# Designing a nanobody against a gammaproteobacterial RanBP2-type domain-containing protein

Target, a RanBP2-type domain-containing protein from Gammaproteobacteria: MRKLTTAPSIITINHYRNLLRSEGIDAFLRNEHLGSIVGEMPFQEVWPELWINNDLDYDRALQLIDAETLLQESPGEIWRCGNCGEDNEGQFAACWSCGLEN

Starting nanobody, numbered sequentially: QVQLQESGGGLVQAGGSLRLTCALSERPSIIWIMGWFRQPPGKEREFVASLRVRSGITHYTDSVKGRFTISRDNAENTLYLQMNSLKTEDTAVYYCAASEFPGYFGVRAVGYWGQGTQVTVSS

Computed backbone of the complex, before any changes:
Amino acid sequence: MRKLTTAPSIITINHYRNLLRSEGIDAFLRNEHLGSIVGEMPFQEVWPELWINNDLDYDRALQLIDAETLLQESPGEIWRCGNCGEDNEGQFAACWSCGLEN
Amino acid sequence: QVQLQESGGGLVQAGGSLRLTCALSERPSIIWIMGWFRQPPGKEREFVASLRVRSGITHYTDSVKGRFTISRDNAENTLYLQMNSLKTEDTAVYYCAASEFPGYFGVRAVGYWGQGTQVTVSS
């Protein structure tokens, strides 16, 4: 088993898990019940974590996550999340902190 | 436990150059993004530059584009910030930063901070 990443919201980490599972990678979460606080970002030690069971999938899993998370240039302006108050870059349709859509 | 140690700060005249170095200890966990922040006197900590560890893609705040270059040496676990054409407004404490979260690199998303190194640019 290996840890791949962490994210501040269960919505974001579930998206990564579902991406990996759609590619046949046996992925699972830890701490999925700890990290949601409306209006404040949780302490990073309680963020949900993404793990894989088969270490042979490690490099492929990292490549899939990196490709999914690469930032694109955006013409949009910075927007503030109405749920948690965090600022987001214009290319993001969902808040990086809480995962809710704009 | 990831530990970050900055060096290379100092006093320099405007138009000069400095290179900051950040040494990483052993890596017990995966780091997705590394970068530099700075805190000018009397101001809040602000983003300067970042580098995605796997892809090598870099981003810079507008005020440093074309003057600063972030780079990394995998073999030595070392992050660099080359600062050219320095201006008095670049005066700040510079912090090395690392994150286990690949989706955003801001002050509240950073999991690991260095102690900071002072850069002072005199006119």

All structures and binding effects here are computed rather than measured.

## Step 1

Mutating the nanobody from S to W at position 55 and R to D at position 108 is predicted to loosen binding relative to the starting template. W55, in CDR2, gains a hydrogen bond to target D66. In CDR3, however, R108 had a salt bridge to target E86 and lay against M41 and W96. Aspartate keeps none of this, which may outweigh the new bond.

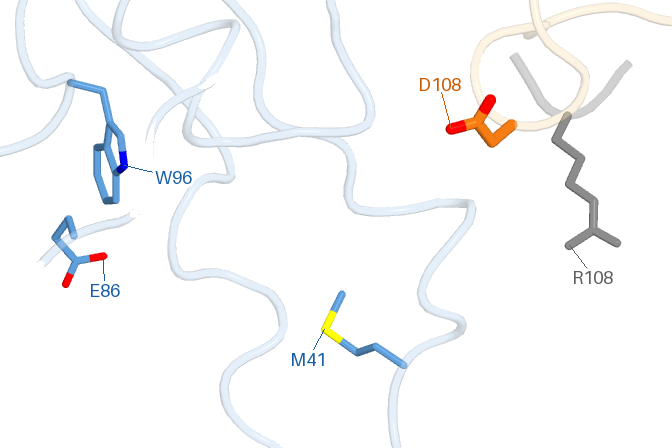
R to D at position 108 beside target M41, E86 and W96, with the old side chain gray, the new one orange and the target blue. Here and below, any dashes link polar atoms that lie close in one sampled model; the text follows the consensus of the predictions, so the two can differ.

## Step 2

As I read the prediction, R to Y at position 52, F to P at 101, Y to T at 104 and G to V at 111 add up to a large loss for binding. No reliable pose emerges. The mutations remove R52's salt bridge to target D66 and both aromatic rings touching target W96, but I cannot apportion the damage.

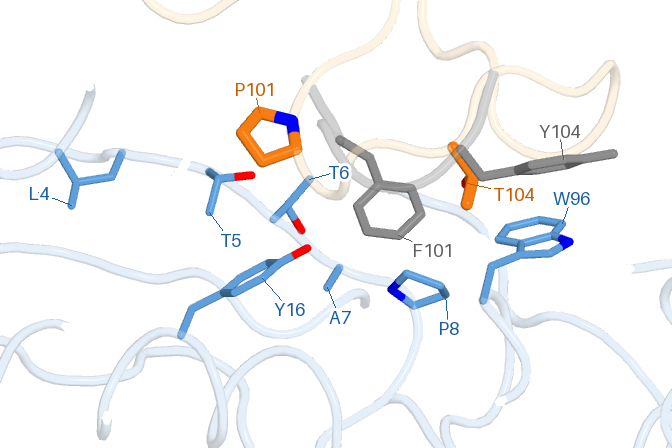
F to P at 101 and Y to T at 104, overlaid on the template's pose near target A7, P8 and W96.

## Step 3

With I to T at positions 30 and 57, F to Y at 101 and R to K at 108, predicted affinity falls. The threonines give up hydrophobic packing on target L4, L62 and L70. Y101 gains a hydrogen bond to target E89, and K108 preserves the salt bridge to E86, but both leave W96. Lost nonpolar contact is a plausible cause.

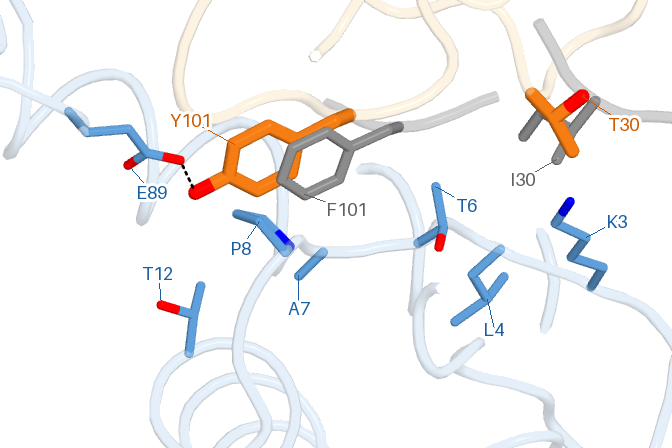
F to Y at 101 and I to T at 30, with target L4, A7, P8 and E89.

## Step 4

I to M at position 30 and Y to M at 104, together with A to L at 109 and G to K at 111, give a design predicted to bind more loosely than the template. M104 spreads onto target N88, E89 and F92, and L109 finds W47. Meanwhile, binder F101 loses both target tryptophans, M30 loses target L62, and K111 puts a positive charge near target K3, where repulsion is likely.

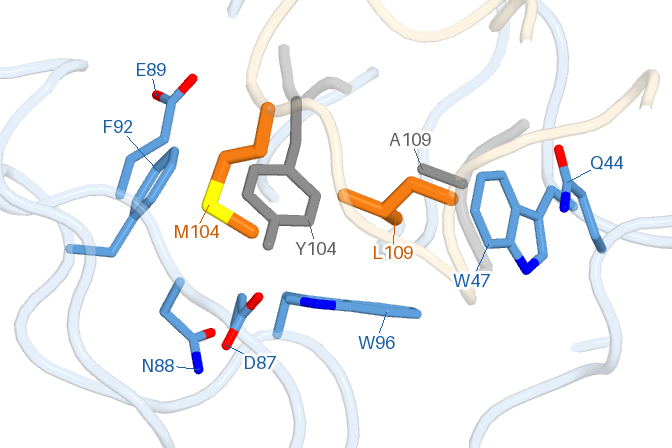
Y to M at 104 and A to L at 109, with target W47, E89, F92 and W96.

## Step 5

I to L at position 30 with Y to Q at 104 is, to my eye, a predicted loss. In CDR1, L30 trades target L62 for K3, while Q104 keeps target W96 and adds N88 and E89. Binder E44 gains a salt bridge to target R80, but binder D62 approaches the like-charged target E77, and G111 loses its backbone bond to target Q44. No single cause stands out.

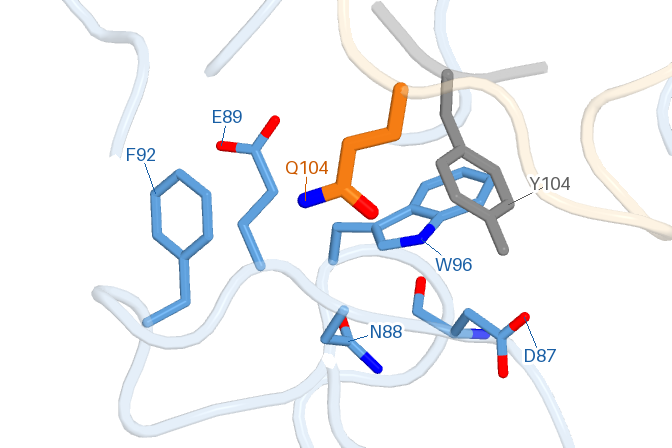
Y to Q at 104, with target N88, E89 and W96.

## Step 6

With S to P at position 29 and G to H at 111, predicted affinity improves. P29 only grazes target Y58. H111 gives up glycine's backbone bond but nestles against target T6, Q44 and W47, while the backbones of binder R108 and V110 now bond to that Q44. I suspect the ring fills available space, though proline could also help by stiffening CDR1. Both mutations enter the template.

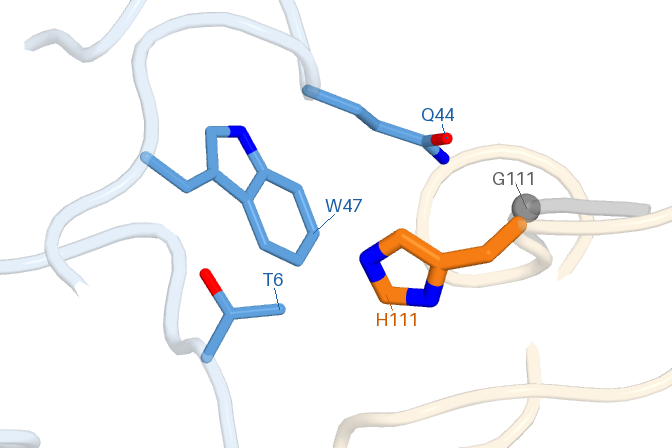
G to H at 111, with target T6, Q44 and W47.

## Step 7

R to S at position 52, Y to M at 104, A to F at 109 and H to I at 111 are expected to make binding much looser. The pose shifts, and S52 offers no replacement for the salt bridge to target D66. M104 and F109 both leave target W96, with F109 settling on A7 and P8, and I111 loses target T6. Several anchors seem to go at once.

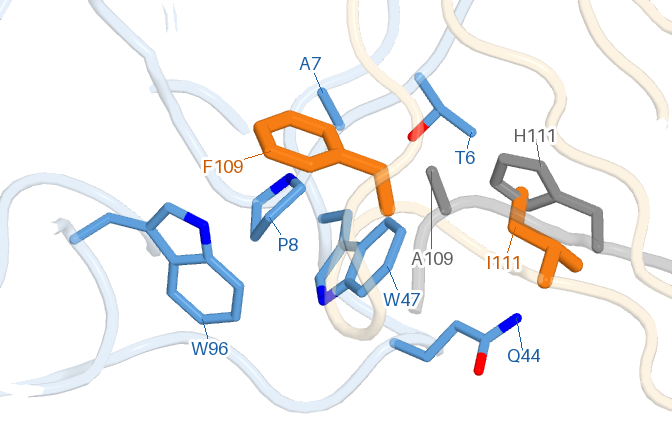
H to I at 111 and A to F at 109, with target T6, A7, P8, W47 and W96.

## Step 8

I read F to Y at position 101 with R to G at 108 as a loss in modelled binding. Y101 picks up target T6 but drops T12 and W96. G108 retains the backbone bond to target Q44, which needs no side chain, but forfeits the E86 salt bridge and its own W96 contact. Leaving that tryptophan less covered may be costly.

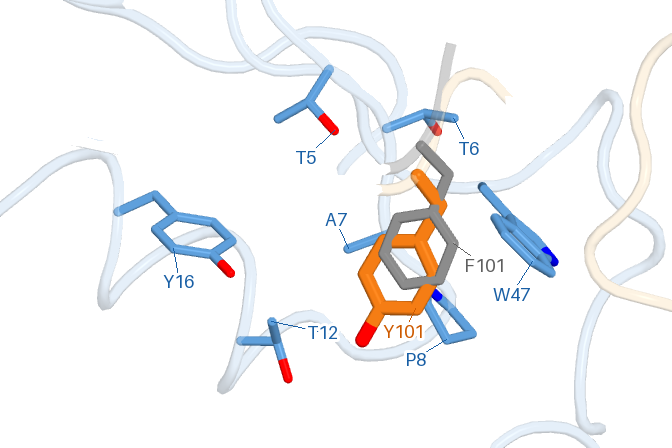
F to Y at 101, with target T6, A7, P8, T12 and W47.

## Step 9

After I to L at position 30, R to Q at 54, S to Q at 55 and Y to L at 104, predicted affinity drops sharply. L30 keeps its packing, and Q55 adds a hydrogen bond to target D66. However, Q54 loses target L62 and removes a positive charge beside D66, while L104 makes no lasting contact. Binder E100 also loses its backbone pairing with target T6, and F101 leaves target W47, suggesting a less well seated CDR3.

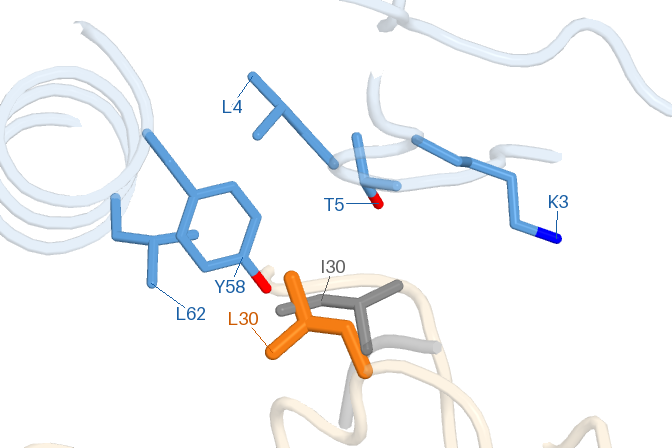
I to L at 30, with target L4 and L62.

## Step 10

F to R at position 101 with H to I at 111 is predicted to bind far more loosely, and yields no dependable pose. F101 had rested on target A7, P8, T12, W47 and W96. That largely nonpolar surface seems a poor home for arginine, although the histidine's packing is altered too.

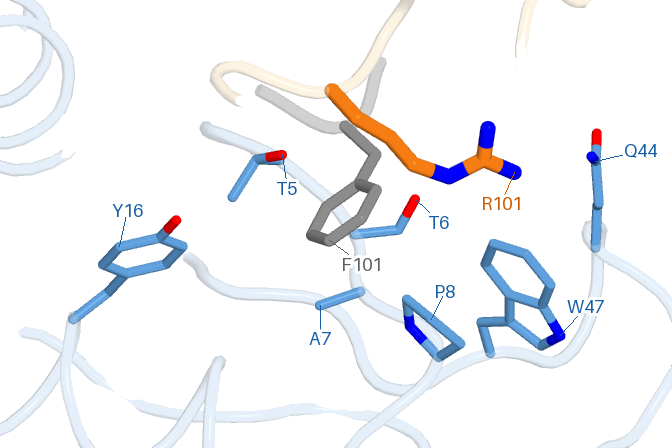
F to R at 101, with target A7, P8 and W47.

## Step 11

I to Y at position 30, P to E at 102, Y to I at 104 and R to H at 108 amount to a heavy predicted loss. Without a credible pose, I can only reason from the template, where P102 sits against target Y16 and T69. Glutamate would bring charge there and relax the loop, just as the salt bridge from position 108 is removed.

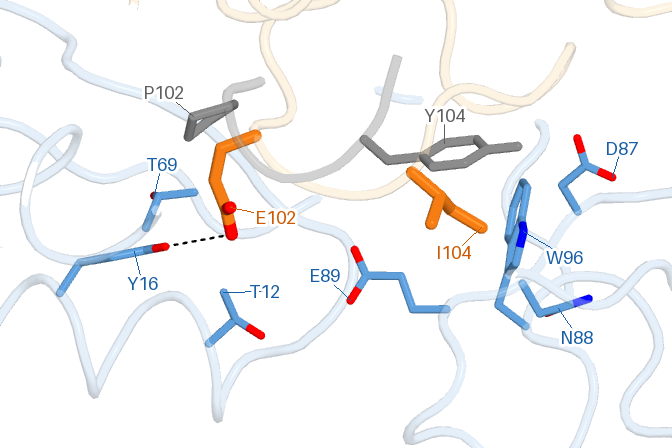
P to E at 102 and Y to I at 104, with target Y16, T69 and W96.

## Step 12

With S to G at position 55, F to Y at 101, R to G at 108 and A to F at 109, computed affinity rises. F109 packs against target P8, W47, D87 and W96, where alanine reached only W96. Y101 leaves the tryptophans and hydrogen-bonds to target E89. Binder Y104 moves from target W96 to I78 and bonds to D87, and framework E44 forms a salt bridge with target R80. G55 makes no steady contact.

The mutations at 101 and 108 were a predicted loss in step 8, so G55, F109 or both make the difference. My guess is that F109 covers the tryptophans its neighbours vacate, though step 7 shows that it is no guarantee. All four join the template.

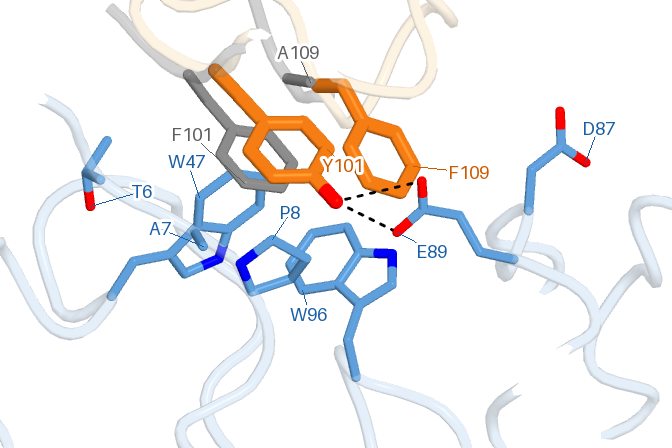
F to Y at 101 and A to F at 109, with target P8, W47, E89 and W96.

## Step 13

P to H at position 102 with G to M at 108 is predicted to bind less tightly than the template. H102 adds hydrogen bonds to target T5 and packing on I65, and M108 reaches target M41. Elsewhere, binder E44 loses target R80, binder R52 leaves target L70, and binder R54 comes off target D66. The extra bulk may gain local contacts at the expense of overall fit.

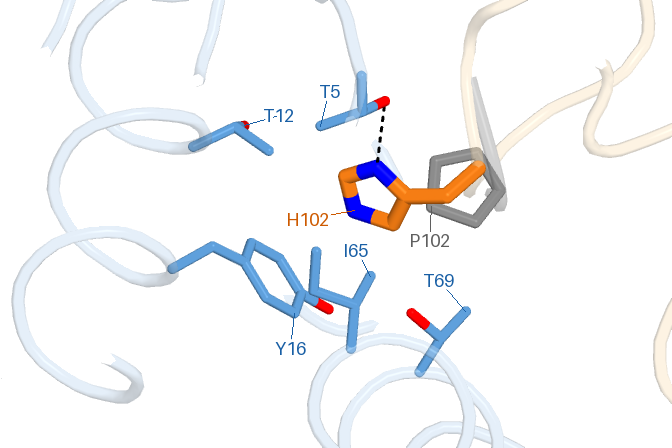
P to H at 102, with target T5, Y16, I65 and T69.

## Step 14

I take Y to N at position 101, P to M at 102, Y to K at 104 and V to H at 110 to be a major predicted loss. The complex has no trustworthy pose. The tyrosines that bonded to target E89 and D87 are gone, along with the proline that presumably shapes the loop between them.

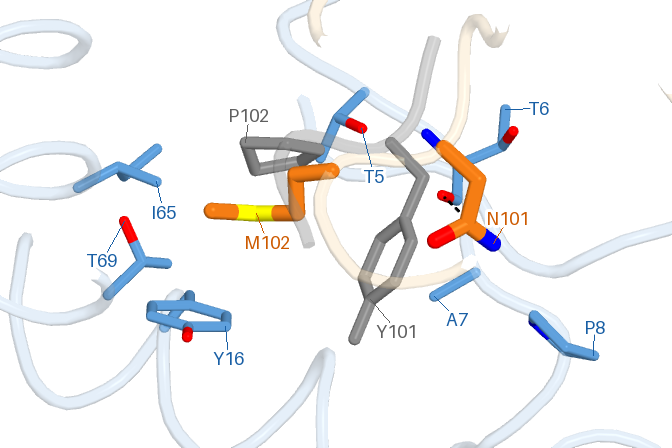
Y to N at 101 and P to M at 102, with target A7, P8, Y16 and T69.

## Step 15

For R to A at position 54, Y to F at 104, G to D at 108 and V to A at 110, expected affinity is greatly diminished. No pose is convincing, so the causes remain speculative. F104 lacks the hydroxyl available to bond with target D87, A54 shortens a side chain that lay on target L62 and D66, and D108 adds negative charge near an acidic patch.

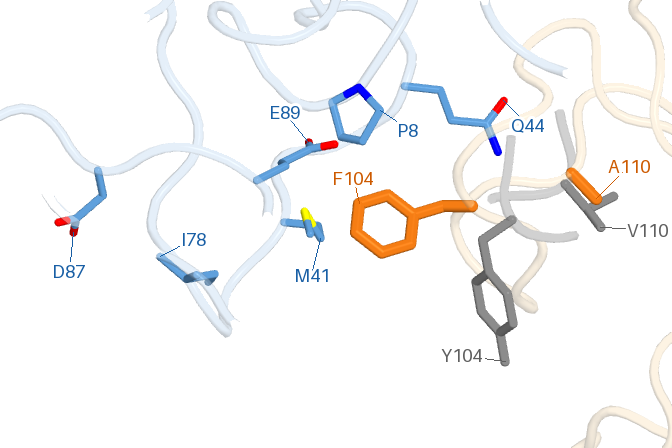
Y to F at 104 and V to A at 110, with target Q44, I78, D87 and E89.

## Step 16

W to A at position 32 with E to A at 100 is expected to loosen binding severely, and leaves no reliable pose. W32 had bonded to the backbone of target L4 and packed on L62, I65 and D66. E100 had formed a salt bridge with target K3. Alanine can supply neither side chain's interactions, so at least one appears to be an anchor.

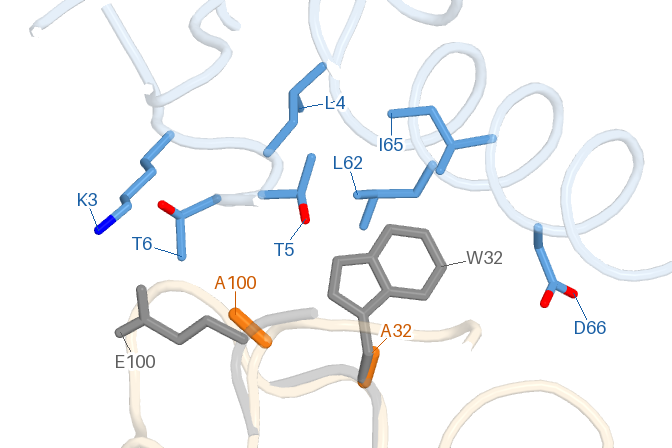
W to A at 32 and E to A at 100, overlaid on the template's pose near target K3, L4, L62 and I65.

## Step 17

R to S at position 54, Y to R at 101, G to S at 103 and G to R at 108 come out as a large predicted loss, with no dependable pose. As in step 10, arginine replaces the ring lying on target A7 and P8. G103 only brushed the target but may permit a tight turn. The individual effects cannot be separated.

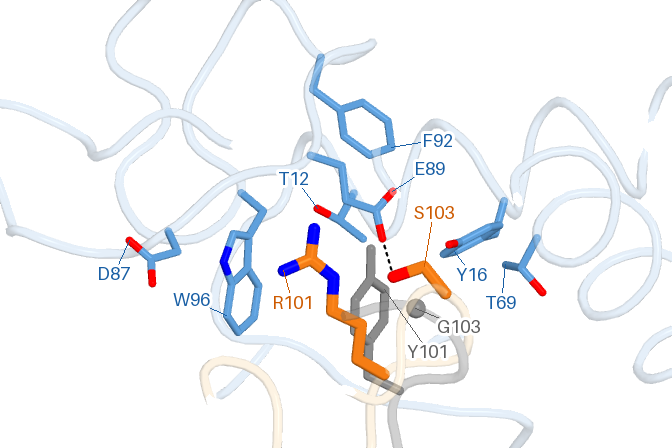
Y to R at 101 and G to S at 103, with target T69, E89 and W96.

## What this target wants

The best design comes from step 12 and includes the mutations from step 6. It is predicted to bind far better than the starting nanobody, with moderate confidence in the interface.

Final sequence: QVQLQESGGGLVQAGGSLRLTCALSERPPIIWIMGWFRQPPGKEREFVASLRVRGGITHYTDSVKGRFTISRDNAENTLYLQMNSLKTEDTAVYYCAASEYPGYFGVGFVHYWGQGTQVTVSS

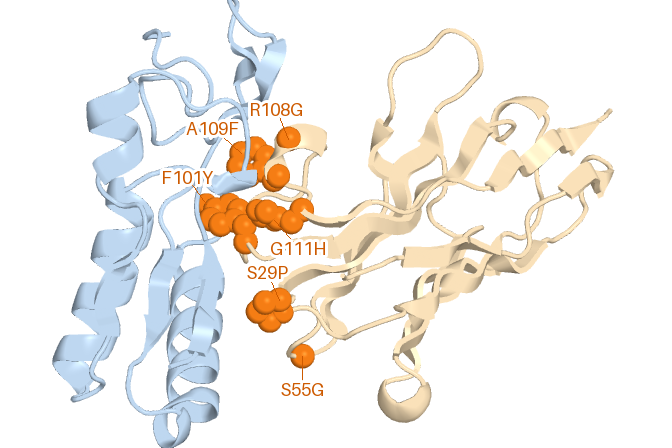
The final complex, with the target pale blue, the binder pale orange and the mutated side chains as orange spheres.

Mutations always came in groups, so preferences at single positions are inferences. In CDR1 and CDR2, the predictions favor hydrophobic I30, W32 and I57 against the target's L4, L62, I65 and L70, with R52 and R54 beside target D66. Acidic binder residues E100 and E44 pair with target K3 and R80.

In CDR3, they favor rings: Y101 on target A7 and P8 and bonded to E89, P102 on target Y16, Y104 bonded to target D87, F109 against target W47 and W96, and H111 on target T6, Q44 and W47. The binder's backbone at 108 and 110 holds target Q44, and glycine suffices at 108 in this combination.

The predictions discourage removing W32 and E100 together, losing the arginines at 52 or 54, replacing P102 or Y104, and placing arginine at 101, aspartate at 108 or lysine at 111. New contacts are worth little when established ones are lost along the way.